# Editing a Nanobody Against Dihydroneopterin Aldolase

The target is dihydroneopterin aldolase from *Bdellovibrio* sp.: MISQSLAPSIKQTLRIQDYEVWVHLGCTADEQAFTQPVHFTVELHFNQNVLGGQTDQLTDAIDYVELMALIKAQAMKGPFHLIERLNELVFNNLYQFLKLQKVTGTLKVEIKKIRVPVENLRNGVVFKCEATL

The starting binder is a nanobody, numbered sequentially along its chain: EVQLQESGGGLVQAGGSLRLSCAASGSTISTYNMGWYRQAPGKQREVVAVISSDGDTFYVDSVKGRFTISRDNAKNTVYLQMNSLKPEDTAVYYCNVAGRRGRRLVEWGKGTLVTVSS

The predicted pose of the binder on its target:
Amino acid sequence: MISQSLAPSIKQTLRIQDYEVWVHLGCTADEQAFTQPVHFTVELHFNQNVLGGQTDQLTDAIDYVELMALIKAQAMKGPFHLIERLNELVFNNLYQFLKLQKVTGTLKVEIKKIRVPVENLRNGVVFKCEATL
Amino acid sequence: EVQLQESGGGLVQAGGSLRLSCAASGSTISTYNMGWYRQAPGKQREVVAVISSDGDTFYVDSVKGRFTISRDNAKNTVYLQMNSLKPEDTAVYYCNVAGRRGRRLVEWGKGTLVTVSS
């Protein structure tokens, strides 16, 4: 029997890029009292192709608006001192939500703190969490 | 065609409890992941809890340990038990399909209002 695996192996990724949330974050009194912007970037690297790519059915695709709502909800519970803490909380919420949805692959979540008072730093500080779903 | 009817909301004092129900008609919901959502005035609708078709659960951190989502597939119904209620839980609560785009294939209901007084 001839295999039908001669079609290309397509790798699919969903990326939410630079989702901006204003958070009480940092160790200074001003940072705790006033919000500042952070950017979240989420990547889902799927082990199995997203069925919606073939069916054009909305129910066959991940609801990325719901993922952004989860990020915002966690960030609004501030204040936080560390981007590591906030990103870990966001990561764990997204991970458990996606695991329940039976998503398999790799989840990556990055937080970027844009306002860092260090001379010549152009594009903030980034912290990333990553795990297999 | 599935129609969803939320009920069980009301006025309750902080620390109190309510049980919300979401009865589905028109088709079975047993194969869907179902969620409870809430919308406070002036805010976006947010997910509160999700239950998978297999019975696995997810909760947002603000309600973990206080809220319990469950389903009764024989009654085609999803529940949200809300304990230790806080004023911050005040919102209109909705149920719908969770985690997939196309929740518009199951129209949003009117929701049920939960008001928690301090």

All structures and binding outcomes described here are computed predictions; none has been measured.

## 1. Thr31 to Ile and Asn33 to Ser

The predicted effect of Thr31 to Ile with Asn33 to Ser on binding is negative, so the parent stays as it was. Both residues sit in CDR1. Thr31 has no steady target contact, and neither does Ile31. Asn33 hydrogen-bonds to the target's Gln101, whereas Ser33 only grazes Leu100 and Gln101. Elsewhere, binder Arg101 gains packing on Ile62 and Asp56 loses its packing on Leu100. The lost polar contact with Gln101 may explain part of the decline.

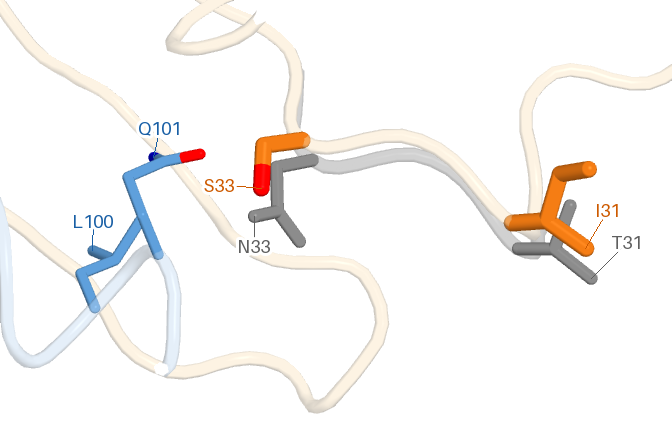
Asn33 to Ser and Thr31 to Ile beside target residues Leu100 and Gln101, with the old side chains gray, the new ones orange and the target blue. Dashes in these pictures mark polar contacts in a single prediction; the discussion ignores those that don't recur across predictions.

## 2. Asp56 to Tyr and Phe58 to Arg

Asp56 to Tyr and Phe58 to Arg are together likely to be strongly detrimental to binding the target, relative to the parent, which is kept. In CDR2, Asp56 packs on Leu100, while Phe58 lies against Leu70, Asn93, Gln96 and Phe97. The model finds no reliable placement for the variant, so its new contacts are unknown. One plausible reason is that a charged arginine is poorly suited to the greasy surface of Leu70 and Phe97.

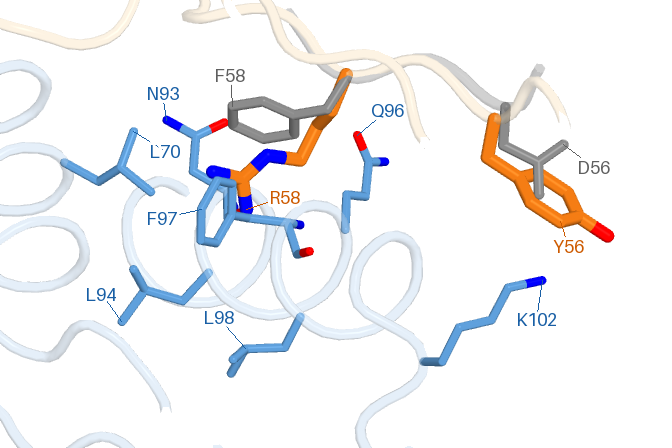
Phe58 to Arg and Asp56 to Tyr, laid onto the earlier pose, near target residues Leu70, Asn93, Gln96, Phe97 and Lys102.

## 3. Ser52 to Tyr and Thr57 to Met

The model suggests that Ser52 to Tyr and Thr57 to Met leave affinity for the target far lower than before, and the parent is unchanged. Both positions are in CDR2 and face Leu100: Ser52 packs on it, and Thr57 makes only light contact. The variant's pose is too uncertain to show what replaces these contacts. Both new side chains are larger, and crowding is a reasonable inference.

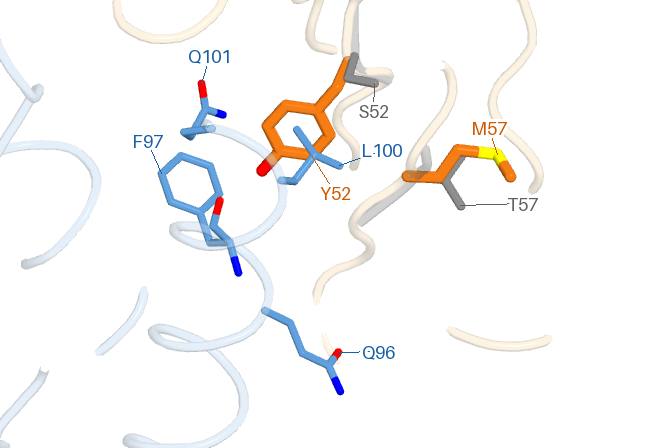
Ser52 to Tyr and Thr57 to Met, laid onto the earlier pose, near target residues Gln96, Phe97, Leu100 and Gln101.

## 4. Asn33 to Lys and Arg101 to Tyr

Where Asn33 to Lys and Arg101 to Tyr are made, this binder's predicted affinity falls a long way, and the parent stands. Asn33 in CDR1 hydrogen-bonds to target Gln101. Arg101 in CDR3 does more: its backbone pairs with the backbones of Leu58 and Ala61, and its side chain packs on Leu58, Asp63 and Tyr64 and hydrogen-bonds to Tyr64. No dependable pose emerges for the variant. Tyrosine lacks arginine's positive charge, which probably suits the neighborhood of Asp63.

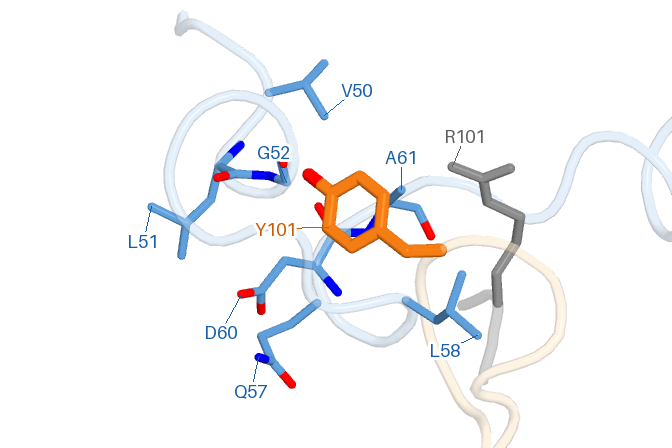
Arg101 to Tyr, laid onto the earlier pose, near target residues Leu58, Asp60 and Ala61.

## 5. Gly99 to Val and Leu105 to Ile

The predicted effect of Gly99 to Val and Leu105 to Ile on binding is strongly negative; the parent is retained. Both lie in CDR3. Gly99 uses its backbone to hydrogen-bond with the backbone of Asp63 and with Glu66, while Leu105 packs on Thr59. The variant's contacts cannot be read with confidence. Valine adds a side chain where glycine has none, which may disturb the close backbone approach.

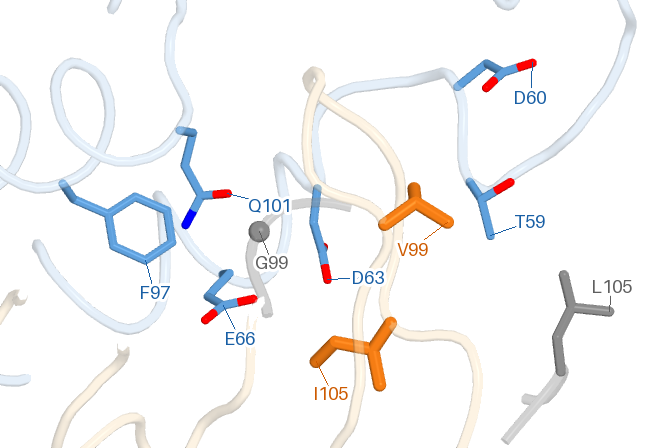
Gly99 to Val and Leu105 to Ile, laid onto the earlier pose, near target residues Thr59, Asp63, Glu66 and Gln101.

## 6. Asp56 to Glu, Phe58 to Met and Gly102 to Tyr

Asp56 to Glu, Phe58 to Met and Gly102 to Tyr are together likely to be beneficial for binding the target, relative to the parent, and the triple variant becomes the new parent. In CDR2, Asp56 packed on Leu100; Glu56 forms a salt bridge with Lys102. Met58 keeps the packing on Gln96 and Phe97 but gives up Leu70 and Asn93. In CDR3, Gly102 barely met the target, whereas Tyr102 packs on Leu58 and Thr59 and pairs with Leu58 through its backbone.

Elsewhere, Asn33 gains packing on Leu100 and Gln44 on Lys72, while Asp61 loses a salt bridge with Lys77 and Arg101 its hydrogen bond to Tyr64. The added charge pairing and aromatic packing plausibly outweigh these losses, but the three edits cannot be separated.

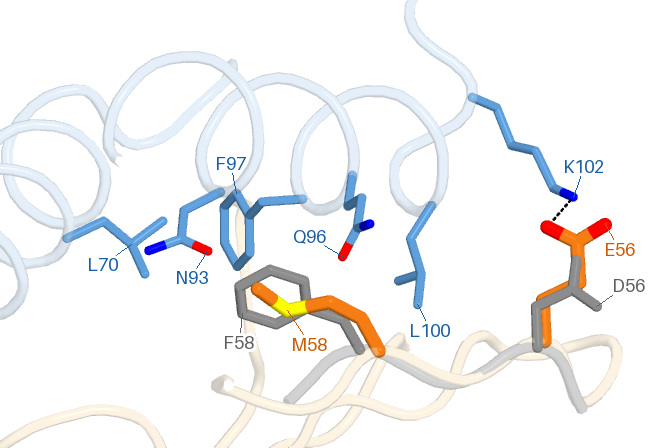
Phe58 to Met and Asp56 to Glu near target residues Leu70, Asn93, Gln96, Phe97, Leu100 and Lys102.

## 7. Asn33 to Ser and Ser52 to Asn

The model suggests that Asn33 to Ser and Ser52 to Asn leave affinity for the target higher than before, and both are carried forward in a new parent. Ser33 in CDR1 keeps the hydrogen bond to Gln101 but loses the packing on Leu100. Asn52 in CDR2 keeps its predecessor's packing on Leu100 and adds a side-chain hydrogen bond to that residue's backbone. This extra polar contact is a likely contributor. Ser33 also appeared in round 1, without the Gln101 bond, so its value seems to depend on its surroundings.

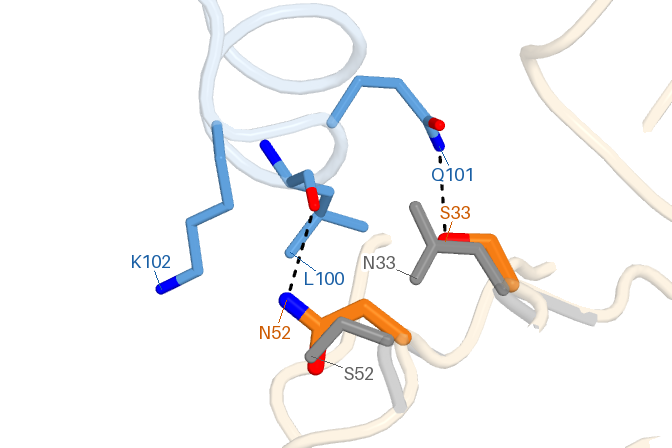
Asn33 to Ser and Ser52 to Asn near target residues Leu100, Gln101 and Lys102.

## 8. Arg100 to Lys and Arg103 to Tyr

Where Arg100 to Lys and Arg103 to Tyr are made, this binder's predicted affinity drops sharply, leaving the parent in place. Both are CDR3 residues. Arg100 packs on Thr59, and its side chain hydrogen-bonds to the backbone of Gln101. Arg103 forms salt bridges with Asp63 and Glu66 and packs on Glu66. The variant has no trustworthy placement. Tyrosine is uncharged and cannot replace those salt bridges, a probable cost.

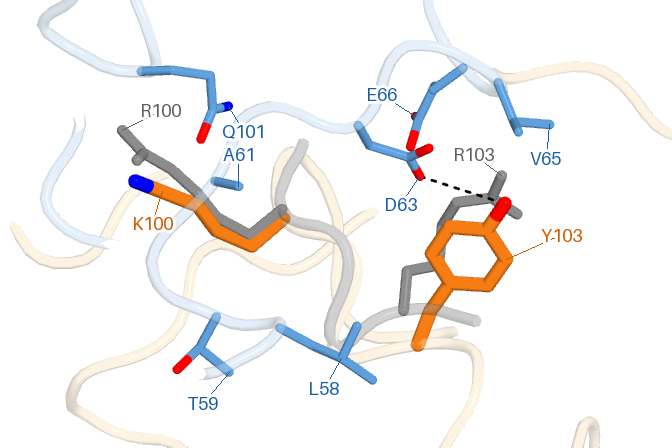
Arg100 to Lys and Arg103 to Tyr near target residues Thr59, Asp63, Glu66 and Gln101.

## 9. Asp54 to Ser, Ala98 to Ser and Arg101 to Ala

The predicted effect of Asp54 to Ser, Ala98 to Ser and Arg101 to Ala on binding is strongly negative, and the parent remains. Asp54 in CDR2 forms a salt bridge with Lys102. In CDR3, Ala98 lightly touches Glu66 and Gln101. In this parent, Arg101 keeps its backbone pairing with Leu58 and Ala61, packs on Leu58, Ala61, Asp63 and Tyr64, and hydrogen-bonds through its side chain to the backbone of Ile62. The new contacts are unresolved. Alanine is too small to restore arginine's reach, which may be part of the problem.

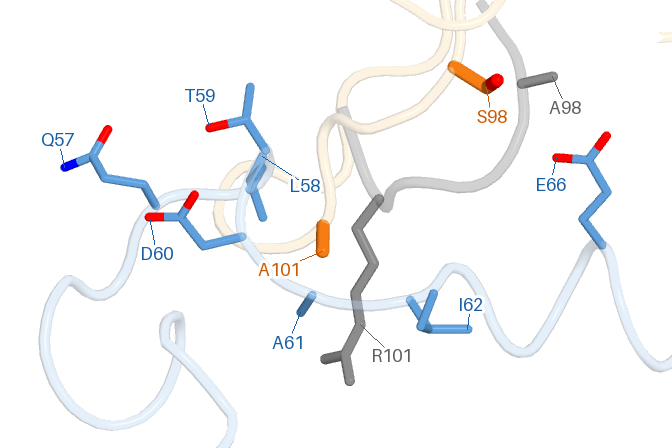
Arg101 to Ala and Ala98 to Ser, laid onto the earlier pose, near target residues Leu58, Ala61, Ile62 and Glu66.

## 10. Glu56 to Val, Arg100 to Ala and Arg101 to Phe

Glu56 to Val, Arg100 to Ala and Arg101 to Phe are together likely to be highly detrimental to binding the target, relative to the parent, which holds. Glu56 pairs with Lys102 from CDR2. In CDR3, Arg100 packs on Thr59 and bonds to the Gln101 backbone, while Arg101 spans Leu58 to Tyr64. The model cannot place the variant securely. All three edits remove a charge, and the lost polar and ionic contacts offer a likely explanation.

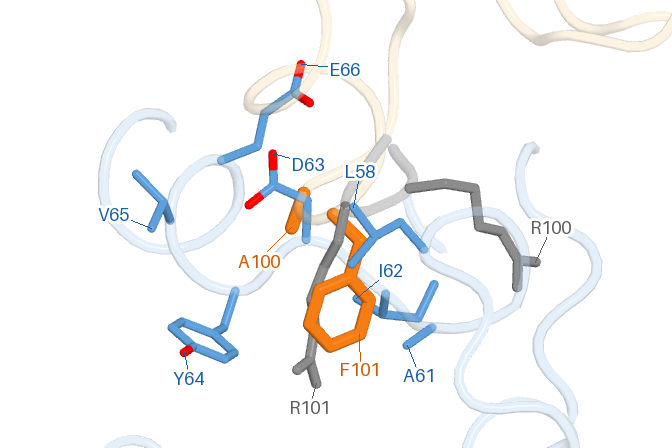
Arg101 to Phe and Arg100 to Ala, laid onto the earlier pose, near target residues Leu58, Ala61, Ile62, Asp63 and Tyr64.

## 11. Asp54 to Asn, Arg101 to Lys and Arg103 to Trp

The model suggests that Asp54 to Asn, Arg101 to Lys and Arg103 to Trp leave affinity for the target much lower than before; the parent does not change. Asp54 in CDR2 pairs with Lys102, and Arg103 in CDR3 with Asp63 and Glu66. Neither asparagine nor tryptophan can form such salt bridges, which may account for some of the loss. Lys101 does retain a positive charge, but with no reliable pose its own effect stays hidden.

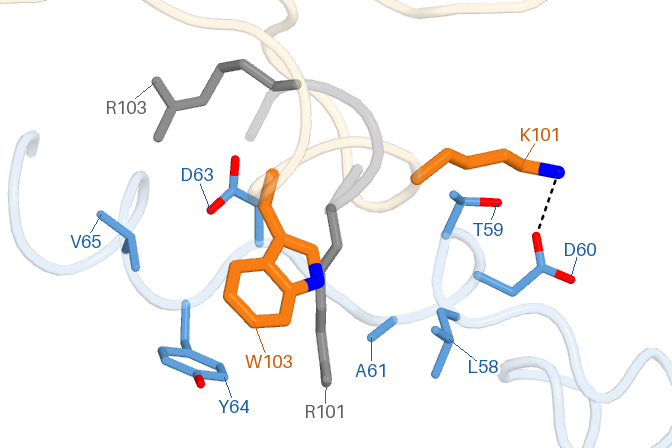
Arg101 to Lys and Arg103 to Trp near target residues Leu58, Ala61, Asp63 and Tyr64.

## 12. Asn52 to Trp and Glu56 to Val

Where Asn52 to Trp and Glu56 to Val are made, this binder's predicted affinity falls steeply, and the parent is kept. In CDR2, Asn52 packs on Leu100 and hydrogen-bonds to its backbone, while Glu56 holds Lys102 in a salt bridge. The variant's arrangement is uncertain. Valine has no charge to offer Lys102, a probable loss, though the bulky Trp52 may matter as much.

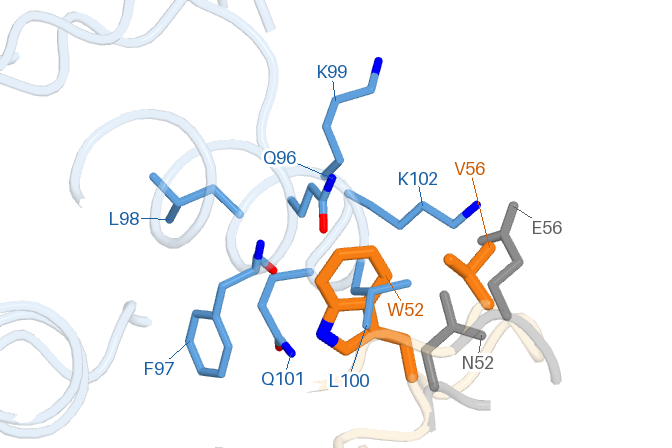
Asn52 to Trp and Glu56 to Val, laid onto the earlier pose, near target residues Phe97, Leu100, Gln101 and Lys102.

## 13. Tyr32 to Ser and Asn52 to Met

The predicted effect of Tyr32 to Ser and Asn52 to Met on binding is strongly negative, so the parent persists. Tyr32 in CDR1 only skims Thr59, while Asn52 in CDR2 makes its packing and hydrogen-bond contacts with Leu100. What the new residues touch is unclear. Methionine's side chain is a poor substitute for asparagine's in hydrogen bonding, which may weaken the hold on Leu100.

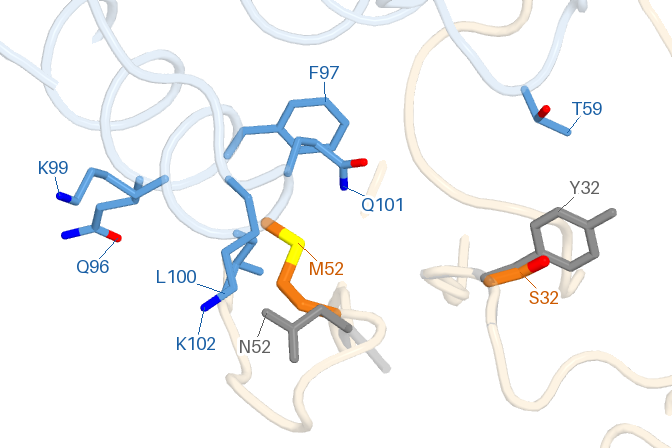
Asn52 to Met and Tyr32 to Ser, laid onto the earlier pose, near target residues Thr59, Leu100 and Gln101.

## 14. Glu56 to Ile, Met58 to Tyr and Ala98 to Glu

Glu56 to Ile, Met58 to Tyr and Ala98 to Glu are together likely to be severely detrimental to binding the target, relative to the parent, which survives. In CDR2, Glu56 pairs with Lys102 and Met58 packs on Asn93, Gln96, Phe97 and Leu100. Ala98 in CDR3 sits lightly against Glu66 and Gln101. The model offers no firm pose. A second acidic residue near Glu66 could bring repulsion, one possible cause among the three edits.

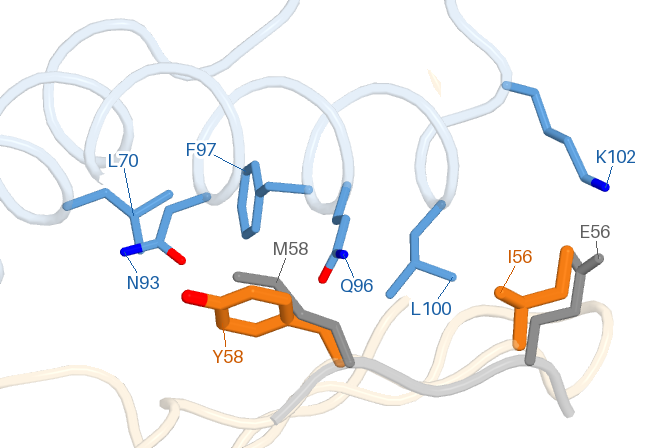
Met58 to Tyr and Glu56 to Ile, laid onto the earlier pose, near target residues Asn93, Gln96, Phe97, Leu100 and Lys102.

## 15. Thr57 to Lys and Arg101 to Val

The model suggests that Thr57 to Lys and Arg101 to Val leave affinity for the target far below its previous level, and the parent is untouched. Thr57 in CDR2 brushes Leu100, a minor contact. Arg101 in CDR3 packs on Leu58, Ala61, Asp63 and Tyr64 and bonds to the Ile62 backbone. The replacement contacts are not reliably predicted. Valine is short and nonpolar, so it probably cannot recover arginine's side-chain bonding.

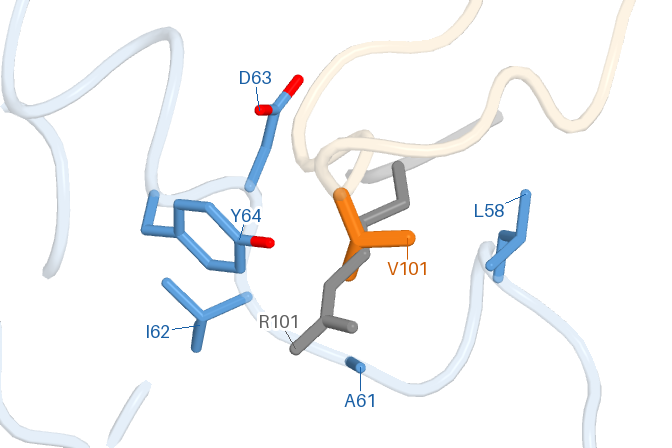
Arg101 to Val near target residues Leu58, Ala61, Ile62, Asp63 and Tyr64.

## 16. Glu56 to Tyr, Arg101 to Leu and Tyr102 to Arg

Where Glu56 to Tyr, Arg101 to Leu and Tyr102 to Arg are made, this binder's predicted affinity declines greatly, and the parent is preserved. Here the variant's contacts can be read. Tyr56 in CDR2 grazes Leu100 and loses the salt bridge with Lys102. In CDR3, Leu101 keeps the backbone pairing with Leu58 and Ala61 but loses the contacts with Ile62 and Tyr64. Arg102 keeps its backbone bond to Leu58 but packs only on Thr59. Gln44 also leaves Lys72. It appears that backbone pairing alone cannot compensate for lost side-chain contacts.

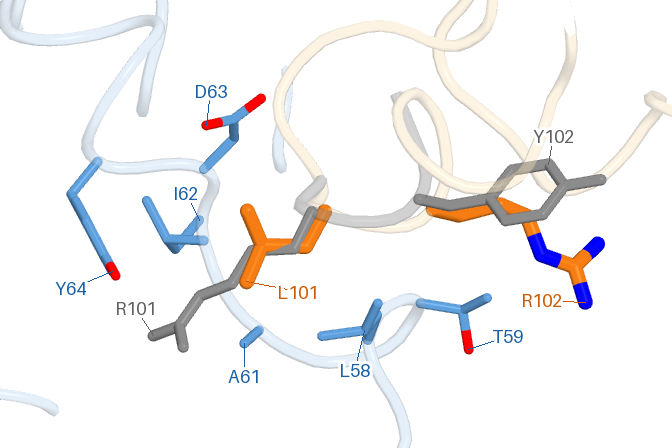
Arg101 to Leu and Tyr102 to Arg near target residues Leu58, Thr59, Ala61, Ile62, Asp63 and Tyr64.

## 17. Tyr32 to Ile and Asn52 to Thr

The predicted effect of Tyr32 to Ile and Asn52 to Thr on binding is strongly negative; the parent carries on. Tyr32 in CDR1 lightly meets Thr59, and Asn52 in CDR2 packs on Leu100 and bonds to its backbone. The variant lacks a confident placement. Threonine is polar but shorter than asparagine, so it may not reach the same partner.

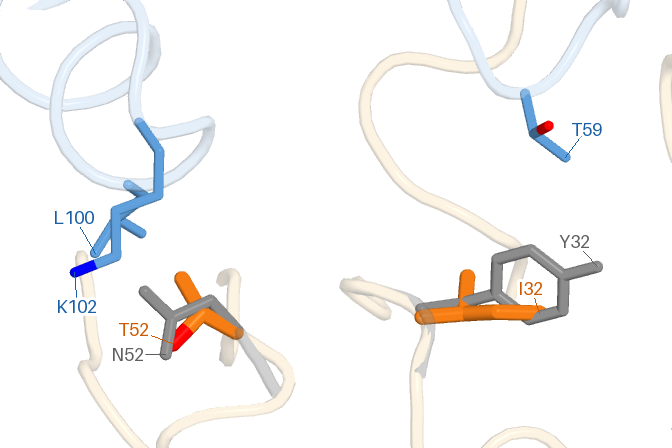
Asn52 to Thr and Tyr32 to Ile, laid onto the earlier pose, near target residues Thr59, Leu100 and Lys102.

## 18. Arg104 to Trp and Leu105 to Arg

Arg104 to Trp and Leu105 to Arg are together likely to be beneficial for binding the target, relative to the parent, and both are adopted. These residues end the CDR3 contact stretch. Arg104 scarcely meets Asp63 and Val65; Trp104 packs on Asp63, Tyr64 and Val65 and hydrogen-bonds to Asp63. Arg105 packs on Leu58, as Leu105 did. The broad aromatic surface of tryptophan is a plausible source of the gain, although the pair was not split.

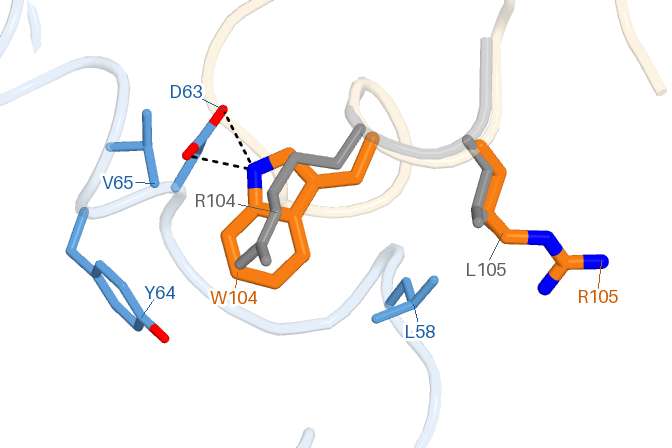
Arg104 to Trp and Leu105 to Arg near target residues Leu58, Asp63, Tyr64 and Val65.

## The final design

The best design overall is the product of rounds 6, 7 and 18, and it is predicted to bind far better than the start: EVQLQESGGGLVQAGGSLRLSCAASGSTISTYSMGWYRQAPGKQREVVAVINSDGETMYVDSVKGRFTISRDNAKNTVYLQMNSLKPEDTAVYYCNVAGRRYRWRVEWGKGTLVTVSS

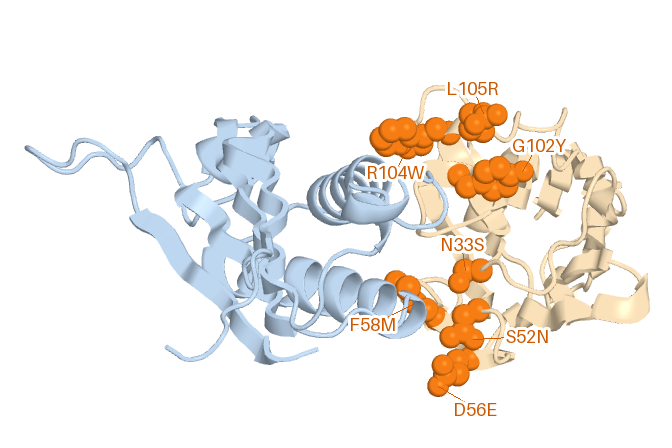
The complete final complex, with the target pale blue, the binder pale orange and the side chains that differ from the start shown as orange spheres.

## What this target wants from a binder

The predictions favor matching charge to charge. Target Lys102 calls for acidic side chains at binder positions 54 and 56; every neutral replacement there came in a losing combination. Target Asp63 and Glu66 call for arginine at 103, where tyrosine and tryptophan both accompanied large losses.

Arg101 looks central. Tyrosine, alanine, phenylalanine, lysine, valine and leucine all fared badly there, though always alongside other edits. Arg100 is also best kept, on thinner evidence.

Around Leu100, position 52 favors asparagine, which packs and hydrogen-bonds; tyrosine, tryptophan, methionine and threonine all sat in losing variants. Position 33 suits a small polar residue that reaches Gln101, but serine's result varied with context. Position 58 favors an uncharged side chain that packs on Gln96 and Phe97, with methionine in the final design.

Along Leu58 to Val65, aromatic residues at 102 and 104 appear useful, and glycine at 99 is the safer choice for backbone pairing. The predictions advise against neutralizing the charged positions, adding acid near Glu66 or crowding position 52. Because the edits were never tested singly, each of these lessons remains provisional.